The starting design was a 118-residue nanobody modelled against a bacterial protein containing the N-terminal domain of a glycogen debranching enzyme of the bacterial and archaeal type. All structures were predicted, and every statement about binding was inferred from them without measurement.

Target sequence: MSINFGREICGDHTKAEEYEWLVTNGIGGYASGTLSGMLTRRYHGLLVGALKPPLERSLLLSKLDETVKYRDKYYPIHTNRWEDGTIEPSGYQNIESFTLEGTIPKWSFACADALLQKRIWMQHGQNTTYIQYALERGSSPIKLSIKALVNYRDYHGNTIDLSGNKSKL

Starting nanobody sequence: QVQLQESGGGLVQPGGSLRLSCAASGFTLSKSIMSWVRQAPGEGREWVSSIMSAGGVKYYADSVKGRFTIARDNVKNTLYLLMDSLKSDDTAVYYCARGGPNGLADSWGQGTQVTVSS

The predicted pose of the binder on its target:
């Protein structure tokens, strides 16, 4: 059964953060998150490797924080919740739709008249996540700024250091 | 409080079938990624199958694809693993988990033993 969530779901951060998506590489590696891009579970990430025994399981890339600049205005397409409960930025408000192309999650972001699509998939059998951005509609160029958030986590527990100092790949 | 309880394991001959169940409480199962993970004696945990929250898209490890079926009953808040054409190397403790494939789950059941032996 196909999925097509419009602004009724995606534009409501409470609903959008409760639905989860998943892609896998068939050998236990995966990427997963919420419709809004907010991380709500310890297991969310954009690259969680299927490392072989001995039991190393690593969250290698947690999140991308993306901002579109279009005609001198800024449109976040990511969403964060802060310690005091504040939602900032509210990039979920720019999600026009979320759907699946086969098993591939696809977002359509509306930034004024521009439409930017984001797709995420994994290479079968490899610990590789592809994240594709495509400008499908727009009358001017866009600038896409991406901030990568990296967490290290081993099989002993949660992330200890967000700096990446202990990352192994 | 989140709780997951597996059942339905047992001893079965090669080529046989089993249905595992995982009763969930404390959360709505259909709003989370749910996974089956197994651990054979002396081995690390191995992902078996996952079901996506929205739309129920199903994922399988290559080792079980075509033989196992993940399913859920949203009314009973219960996850299932239907295992067909069982082989001796399917022998393991099978865990129900809320989370992704590799064992980065935030909730686990106690496990149920599946033994495939001639």
């Amino acid at each position: 059964m196909s999925i097509n969530f419009g602004r009724e779901i995606c534009g409501d951060h409470t609903k959008a953060e409760e639905y989860e998506w998943l892609v896998t590489n068939g050998i236990g590696g995966y990427a997963s998150g919420t419709l809004s891009g907010m991380l709500t579970r310890r297991y969310h990430g954009l690259l969680v490797g299927a490392l072989k025994p001995p039991l190393e399981r690593s969250l290698l890339l947690s999140k991308l924080d993306e901002t579109v600049k279009y005609r001198d205005k800024y449109y976040p397409i990511h969403t964060n919740r802060w310690e005091d409960g504040t939602i900032e930025p509210s990039g979920y408000q720019n999600i026009e739709s979320f759907t699946l192309e086969g098993t591939i999650p696809k977002w359509s972001f509306a930034c004024a008249d521009a439409l930017l699509q984001k797709r995420i998939w994994m290479q079968h059998g490899q610990n590789t996540t592809y994240i594709q951005y495509a400008l499908e509609r727009g009358s001017s160029p866009i600038k896409l700024s991406i901030k990568a958030l990296v967490n290290y986590r081993d099989y002993h527990g949660n992330t200890i250091d967000l700096s990446g100092n202990k990352s192994k790949l | 409080q989140v709780q997951l309880q597996e059942s339905g394991g047992g001893l079965v001959q090669p080529g046989g079938s089993l249905r595992l169940s995982c009763a969930a409480s404390g959360f709505t199962l259909s709003k989370s990624i749910m996974s089956w993970v197994r651990q054979a004696p002396g081995e690390g945990r191995e992902w078996v199958s996952s079901i996506m929250s929205a739309g129920g898209v199903k994922y399988y490890a290559d080792s079980v694809k075509g033989r196992f079926t993940i399913a859920r009953d949203n009314v009973k808040n219960t996850l299932y693993l239907l295992m067909d054409s069982l082989k001796s190397d399917d022998t393991a403790v099978y865990y129900c988990a809320r989370g992704g494939p590799n064992g980065l789950a935030d909730s686990w059941g106690q496990g149920t033993q599946v033994t495939v032996s001639s």

Residues were numbered sequentially along each chain, without an antibody numbering scheme. In the binder's CDR1 loop, K31 formed a salt bridge with target E18, and I33 lay against target E20 and L22. CDR2 met the same strand, with M52 resting on target W21, L22 and L100, while framework residues W47 and D62 engaged the target loop around G26. In CDR3, L104 packed against target Y43 and V48, and D106 paired with target R41.

The first design, M52A/N102G/G103D/A105P, was predicted to be tolerated, without a gain, so the starting nanobody remained the parent sequence. A52 gave up the methionine's packing, G102 made a backbone hydrogen bond with target G28 where N102 had bonded to target G49, and D103 bonded to target S58. P105 only grazed target R42. The individual effects could not be separated in this design.

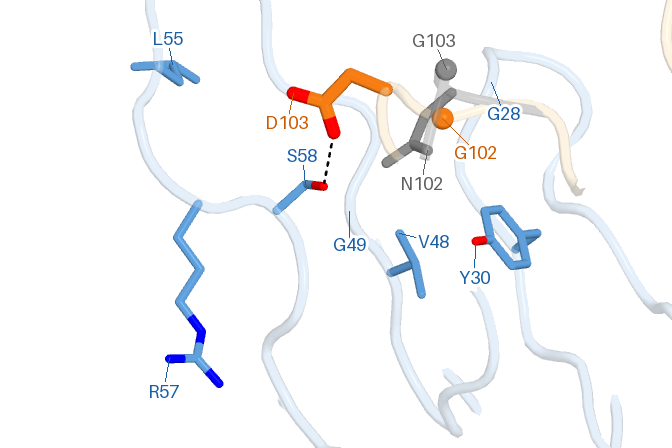
N102G and G103D near target G28, G49 and S58, with old side chains in gray, new ones in orange and target residues in blue. Throughout, dashed lines are the polar contacts of just the one model drawn; the text follows the consensus of the predictions, so the two can differ.

K31N was predicted to diminish binding. It removed the positive charge that paired with E18 on a target helix, a plausible cause, although the asparagine variant could not be placed reliably enough to read its contacts.

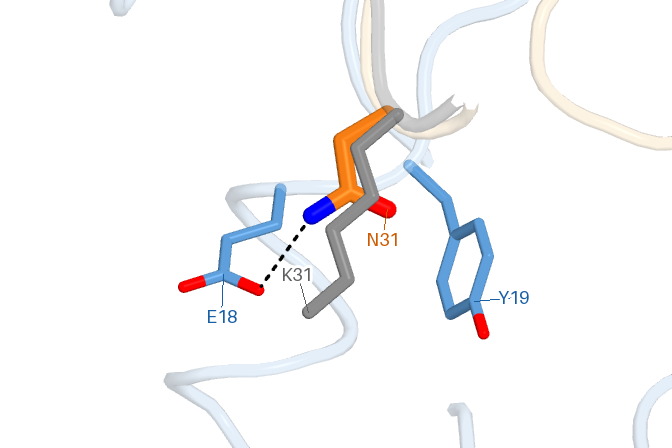
K31N beside target E18 and Y19.

M52A alone was expected to give a stronger binder, and it became the parent sequence. The alanine hardly reached the target, but binder S53 gained a backbone hydrogen bond with target E20, and A54 moved from target F5 and Y19 onto W21. Removing bulk probably let CDR2 settle closer to the strand.

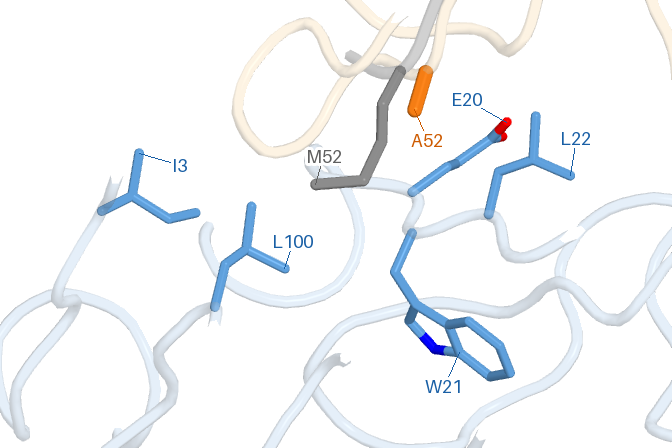
M52A among target E20, W21, L22 and L100.

R98H was predicted to be harmless, but brought no benefit and was not kept. The arginine had sat near the like charge of target R41, whereas histidine only brushed R41 and Y43. Any relief of repulsion may have been offset as binder S32 lost its hydrogen bond to target R41 and L104 lost contact with target V48.

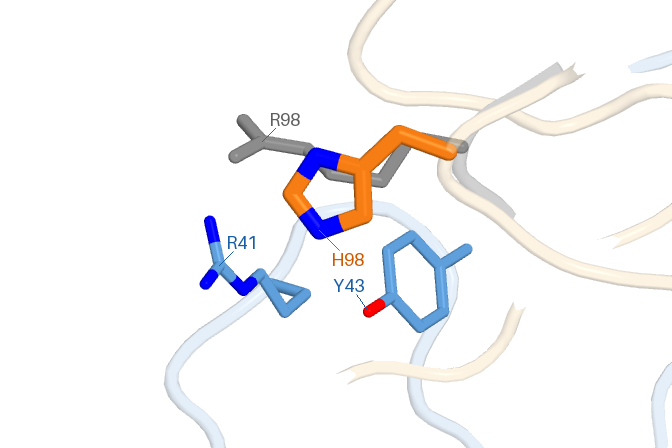
R98H near target R41 and Y43.

L104M was expected to leave binding about the same and was not retained. Methionine preserved the leucine's packing against target Y43 and V48 and also reached L55, suggesting that this hydrophobic patch accepted either side chain.

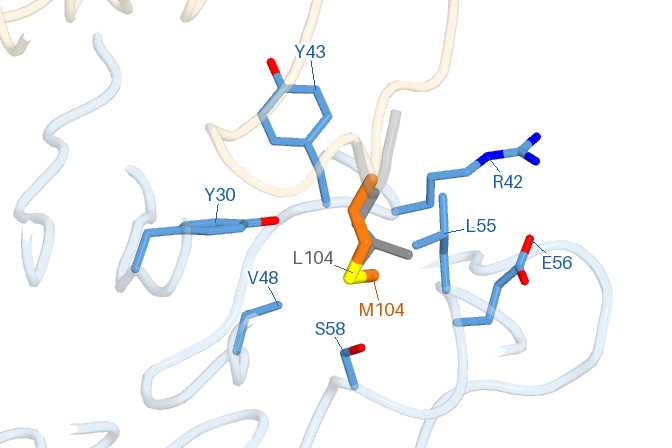
L104M beside target Y43, V48 and L55.

G103A was predicted to be tolerated, leaving the parent sequence unchanged. Glycine had only skimmed target L55, and alanine found no consistent partner, so the added methyl group appeared to offer little.

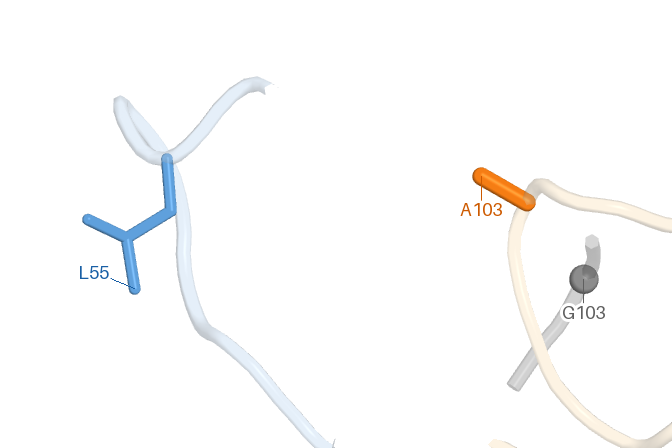
G103A near target L55.

At the same position, G103D was predicted to stabilize the complex and was carried forward. The aspartate hydrogen-bonded to target S58, and its backbone bonded to target R42, although binder N102 lost its bond to target G49. Since alanine had not helped, the gain probably reflected a polar group able to engage the serine. The first design had contained both M52A and G103D without benefit, implying that N102G, A105P or the pair had cancelled their effect.

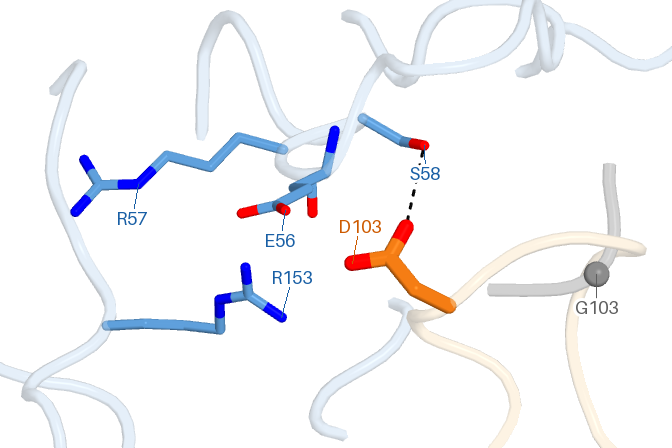
G103D near target R57 and S58, with the old binder laid onto the new pose.

S32Q/I33F/G55L/N102W was expected to be a weaker binder and was set aside. L55 spread over target residues including I3 and W21, and W102 reached target L22, Y30 and R57. However, Q32 lost the hydrogen bond to target R41, F33 lost the backbone bond to target E20, and the pose shifted, with binder W47 leaving target G26, I27 and G28. The added bulk seemed to displace existing contacts, though no single substitution could be blamed.

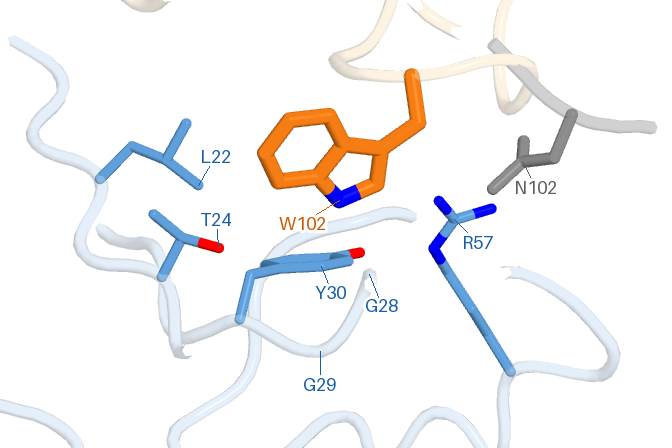
N102W among target L22, T24, Y30 and R57, with the old binder laid onto the new pose.

L104S was predicted to be damaging. Leucine had packed against target Y43, V48 and L59 and bonded through its backbone to R42. Serine instead turned to target Y30 and R57, hydrogen-bonding to the tyrosine. Given that methionine had been tolerated, the position appeared to need a sizeable nonpolar side chain.

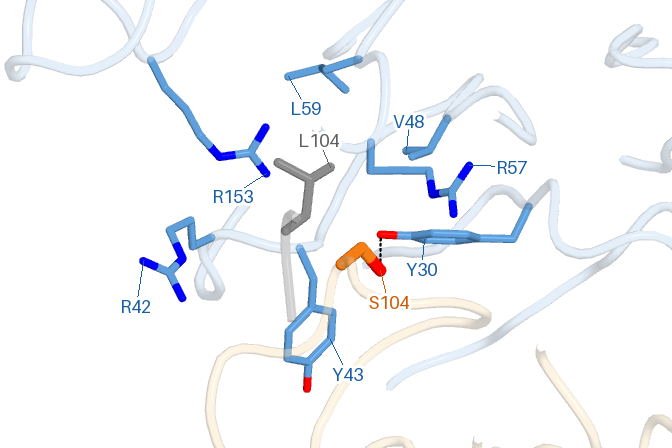
L104S among target Y30, Y43, V48 and L59.

In CDR2, S53Y was predicted to destabilize the complex. Serine had held the backbone of target E20 through both its main chain and its hydroxyl, whereas tyrosine simply lay against target Y19. Aromatic packing was apparently a poor exchange for those hydrogen bonds.

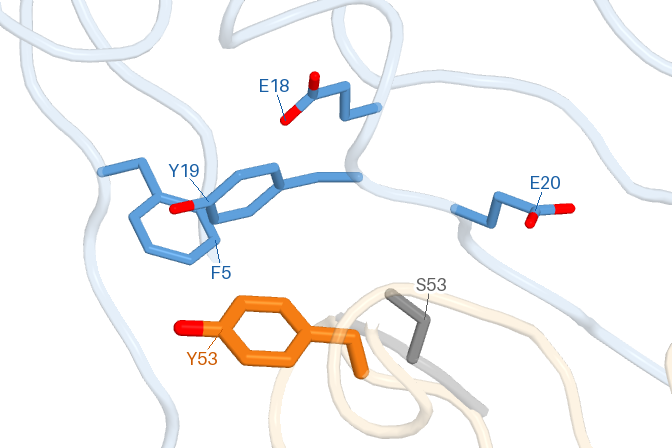
S53Y beside target Y19 and E20.

G100H was predicted to diminish binding sharply. Where glycine had made only glancing contact, histidine packed against target L22, G28 and Y30 and bonded to the G28 backbone. Meanwhile, binder A52 and P101 lost their packing on target L22 and G28, respectively, and L104 lost its backbone bond to target R42. The ring probably took up space that its neighbours needed.

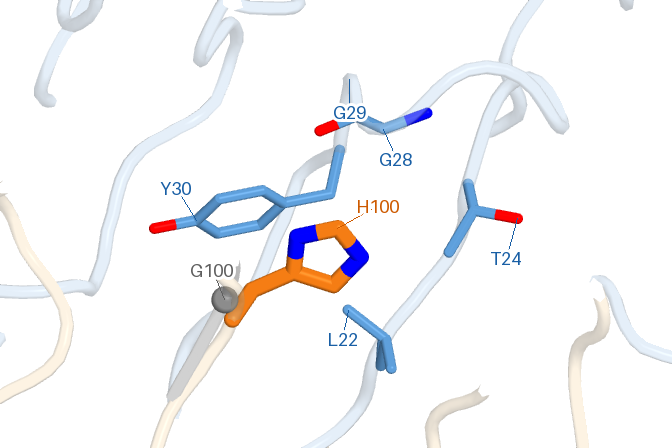
G100H among target L22, G28 and Y30.

S53N/A54I/Y59G/D106L was predicted to boost binding, and all four substitutions entered the parent sequence. N53 hydrogen-bonded to the backbones of target E18 and E20. I54 kept the alanine's backbone bond with target E20 and filled a largely hydrophobic site that included target I3, Y19, W21, L35, F98 and L100. G59 surrendered the tyrosine's packing and its bond to target L22, while L106 lay against target R42 and Y43, as the aspartate had by then. The isoleucine's packing was an attractive explanation, but no design isolated it.

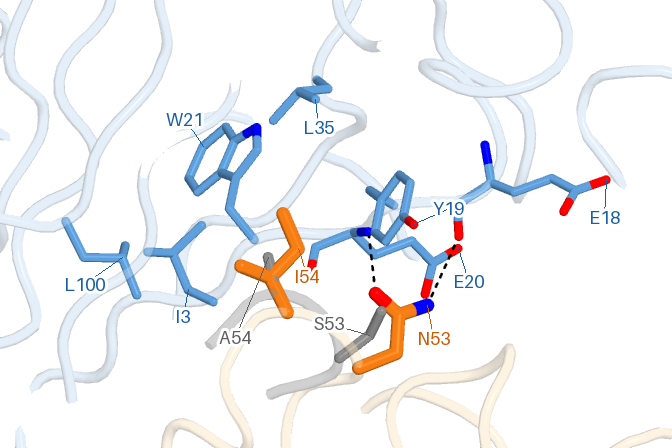
A54I and S53N among target I3, E18, E20, W21 and L100.

On this background, G99A was expected to give a much weaker binder. Both residues only grazed target Y43, so direct contacts did not explain the result. Elsewhere, binder I33 lost its backbone bond to target E20 and N102 left target S58, perhaps because CDR3 needed a conformation more accessible to glycine.

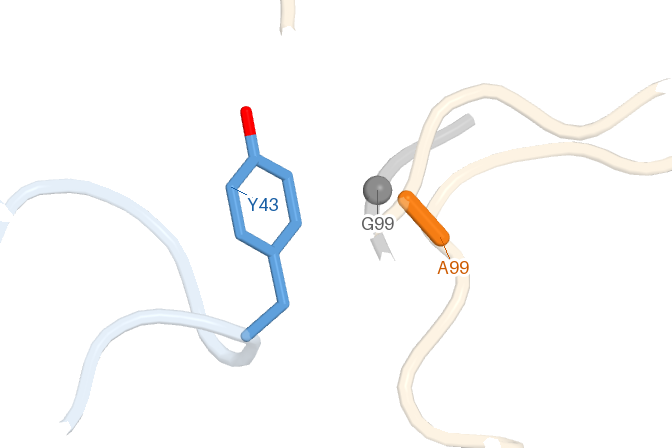
G99A near target Y43.

The neighbouring substitution, G100A, was predicted to be harmful. Alanine packed against target Y30 and Y43, which glycine had scarcely reached, but binder N102 and L104 lost contact with target S58 and V48, respectively. As with histidine, a side chain here seemed to disturb the rest of the loop.

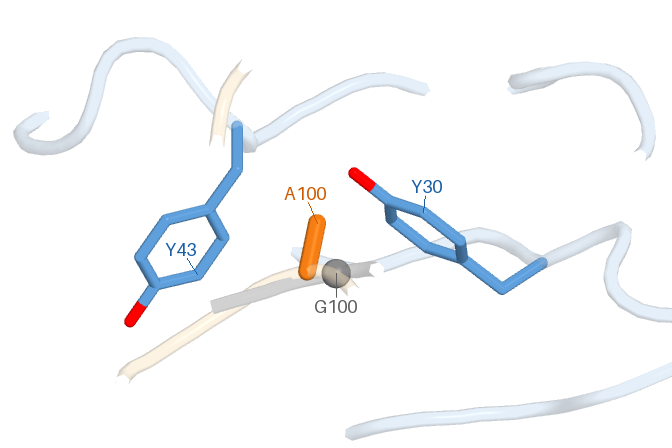
G100A beside target Y30 and Y43.

A105Q was predicted to be severely damaging. Glutamine bonded to target R42 through its side chain, where alanine had used its backbone. Binder L104 lost its own backbone bond to R42, and N102 and D103 lost their packing and side-chain hydrogen bond, respectively, at target S58. The longer residue may have unseated this stretch of CDR3, despite new hydrogen bonds elsewhere.

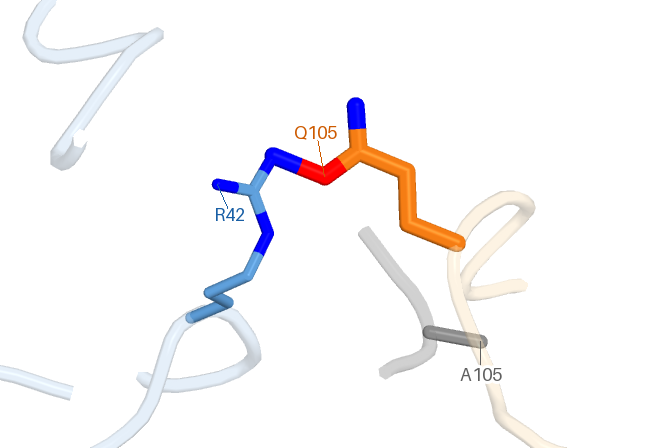
A105Q beside target R42.

The best design of the series therefore carried M52A/S53N/A54I/Y59G/G103D/D106L. It was expected to be a much stronger binder than the starting nanobody, and its interface was predicted with confidence.

Final nanobody sequence: QVQLQESGGGLVQPGGSLRLSCAASGFTLSKSIMSWVRQAPGEGREWVSSIANIGGVKGYADSVKGRFTIARDNVKNTLYLLMDSLKSDDTAVYYCARGGPNDLALSWGQGTQVTVSS

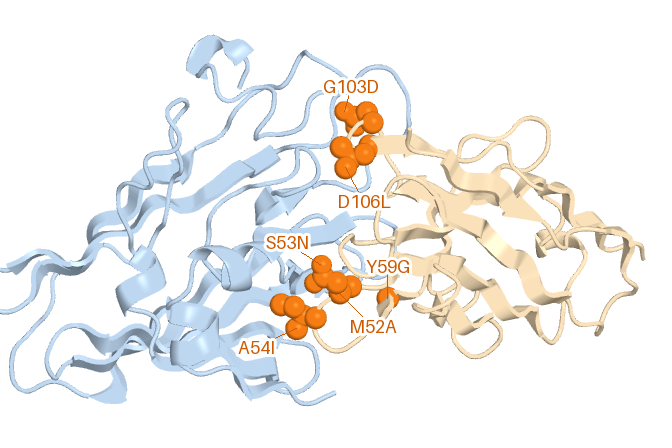
The whole final complex, with the target in pale blue, the binder in pale orange and side chains that differ from the start as orange spheres.

Taken together, the predictions favored a binder that lay close along the target strand from E20 to L22. This meant a small residue at binder position 52, a compact hydrogen-bonding residue at 53 and, on the evidence of a combined design only, isoleucine at 54. They also favored lysine at 31 opposite target E18, while I33, W47 and D62 remained in contact in the best design. In CDR3, they favored glycine at 99 and 100, aspartate at 103 facing target S58, leucine or methionine at 104 against target Y43 and V48, and alanine at 105, with the loop's backbone bonded to target R42. They argued against a small polar residue at 104 and against large side chains at 52, 53, 100 and 105, where added contacts tended to come at the expense of backbone hydrogen bonds.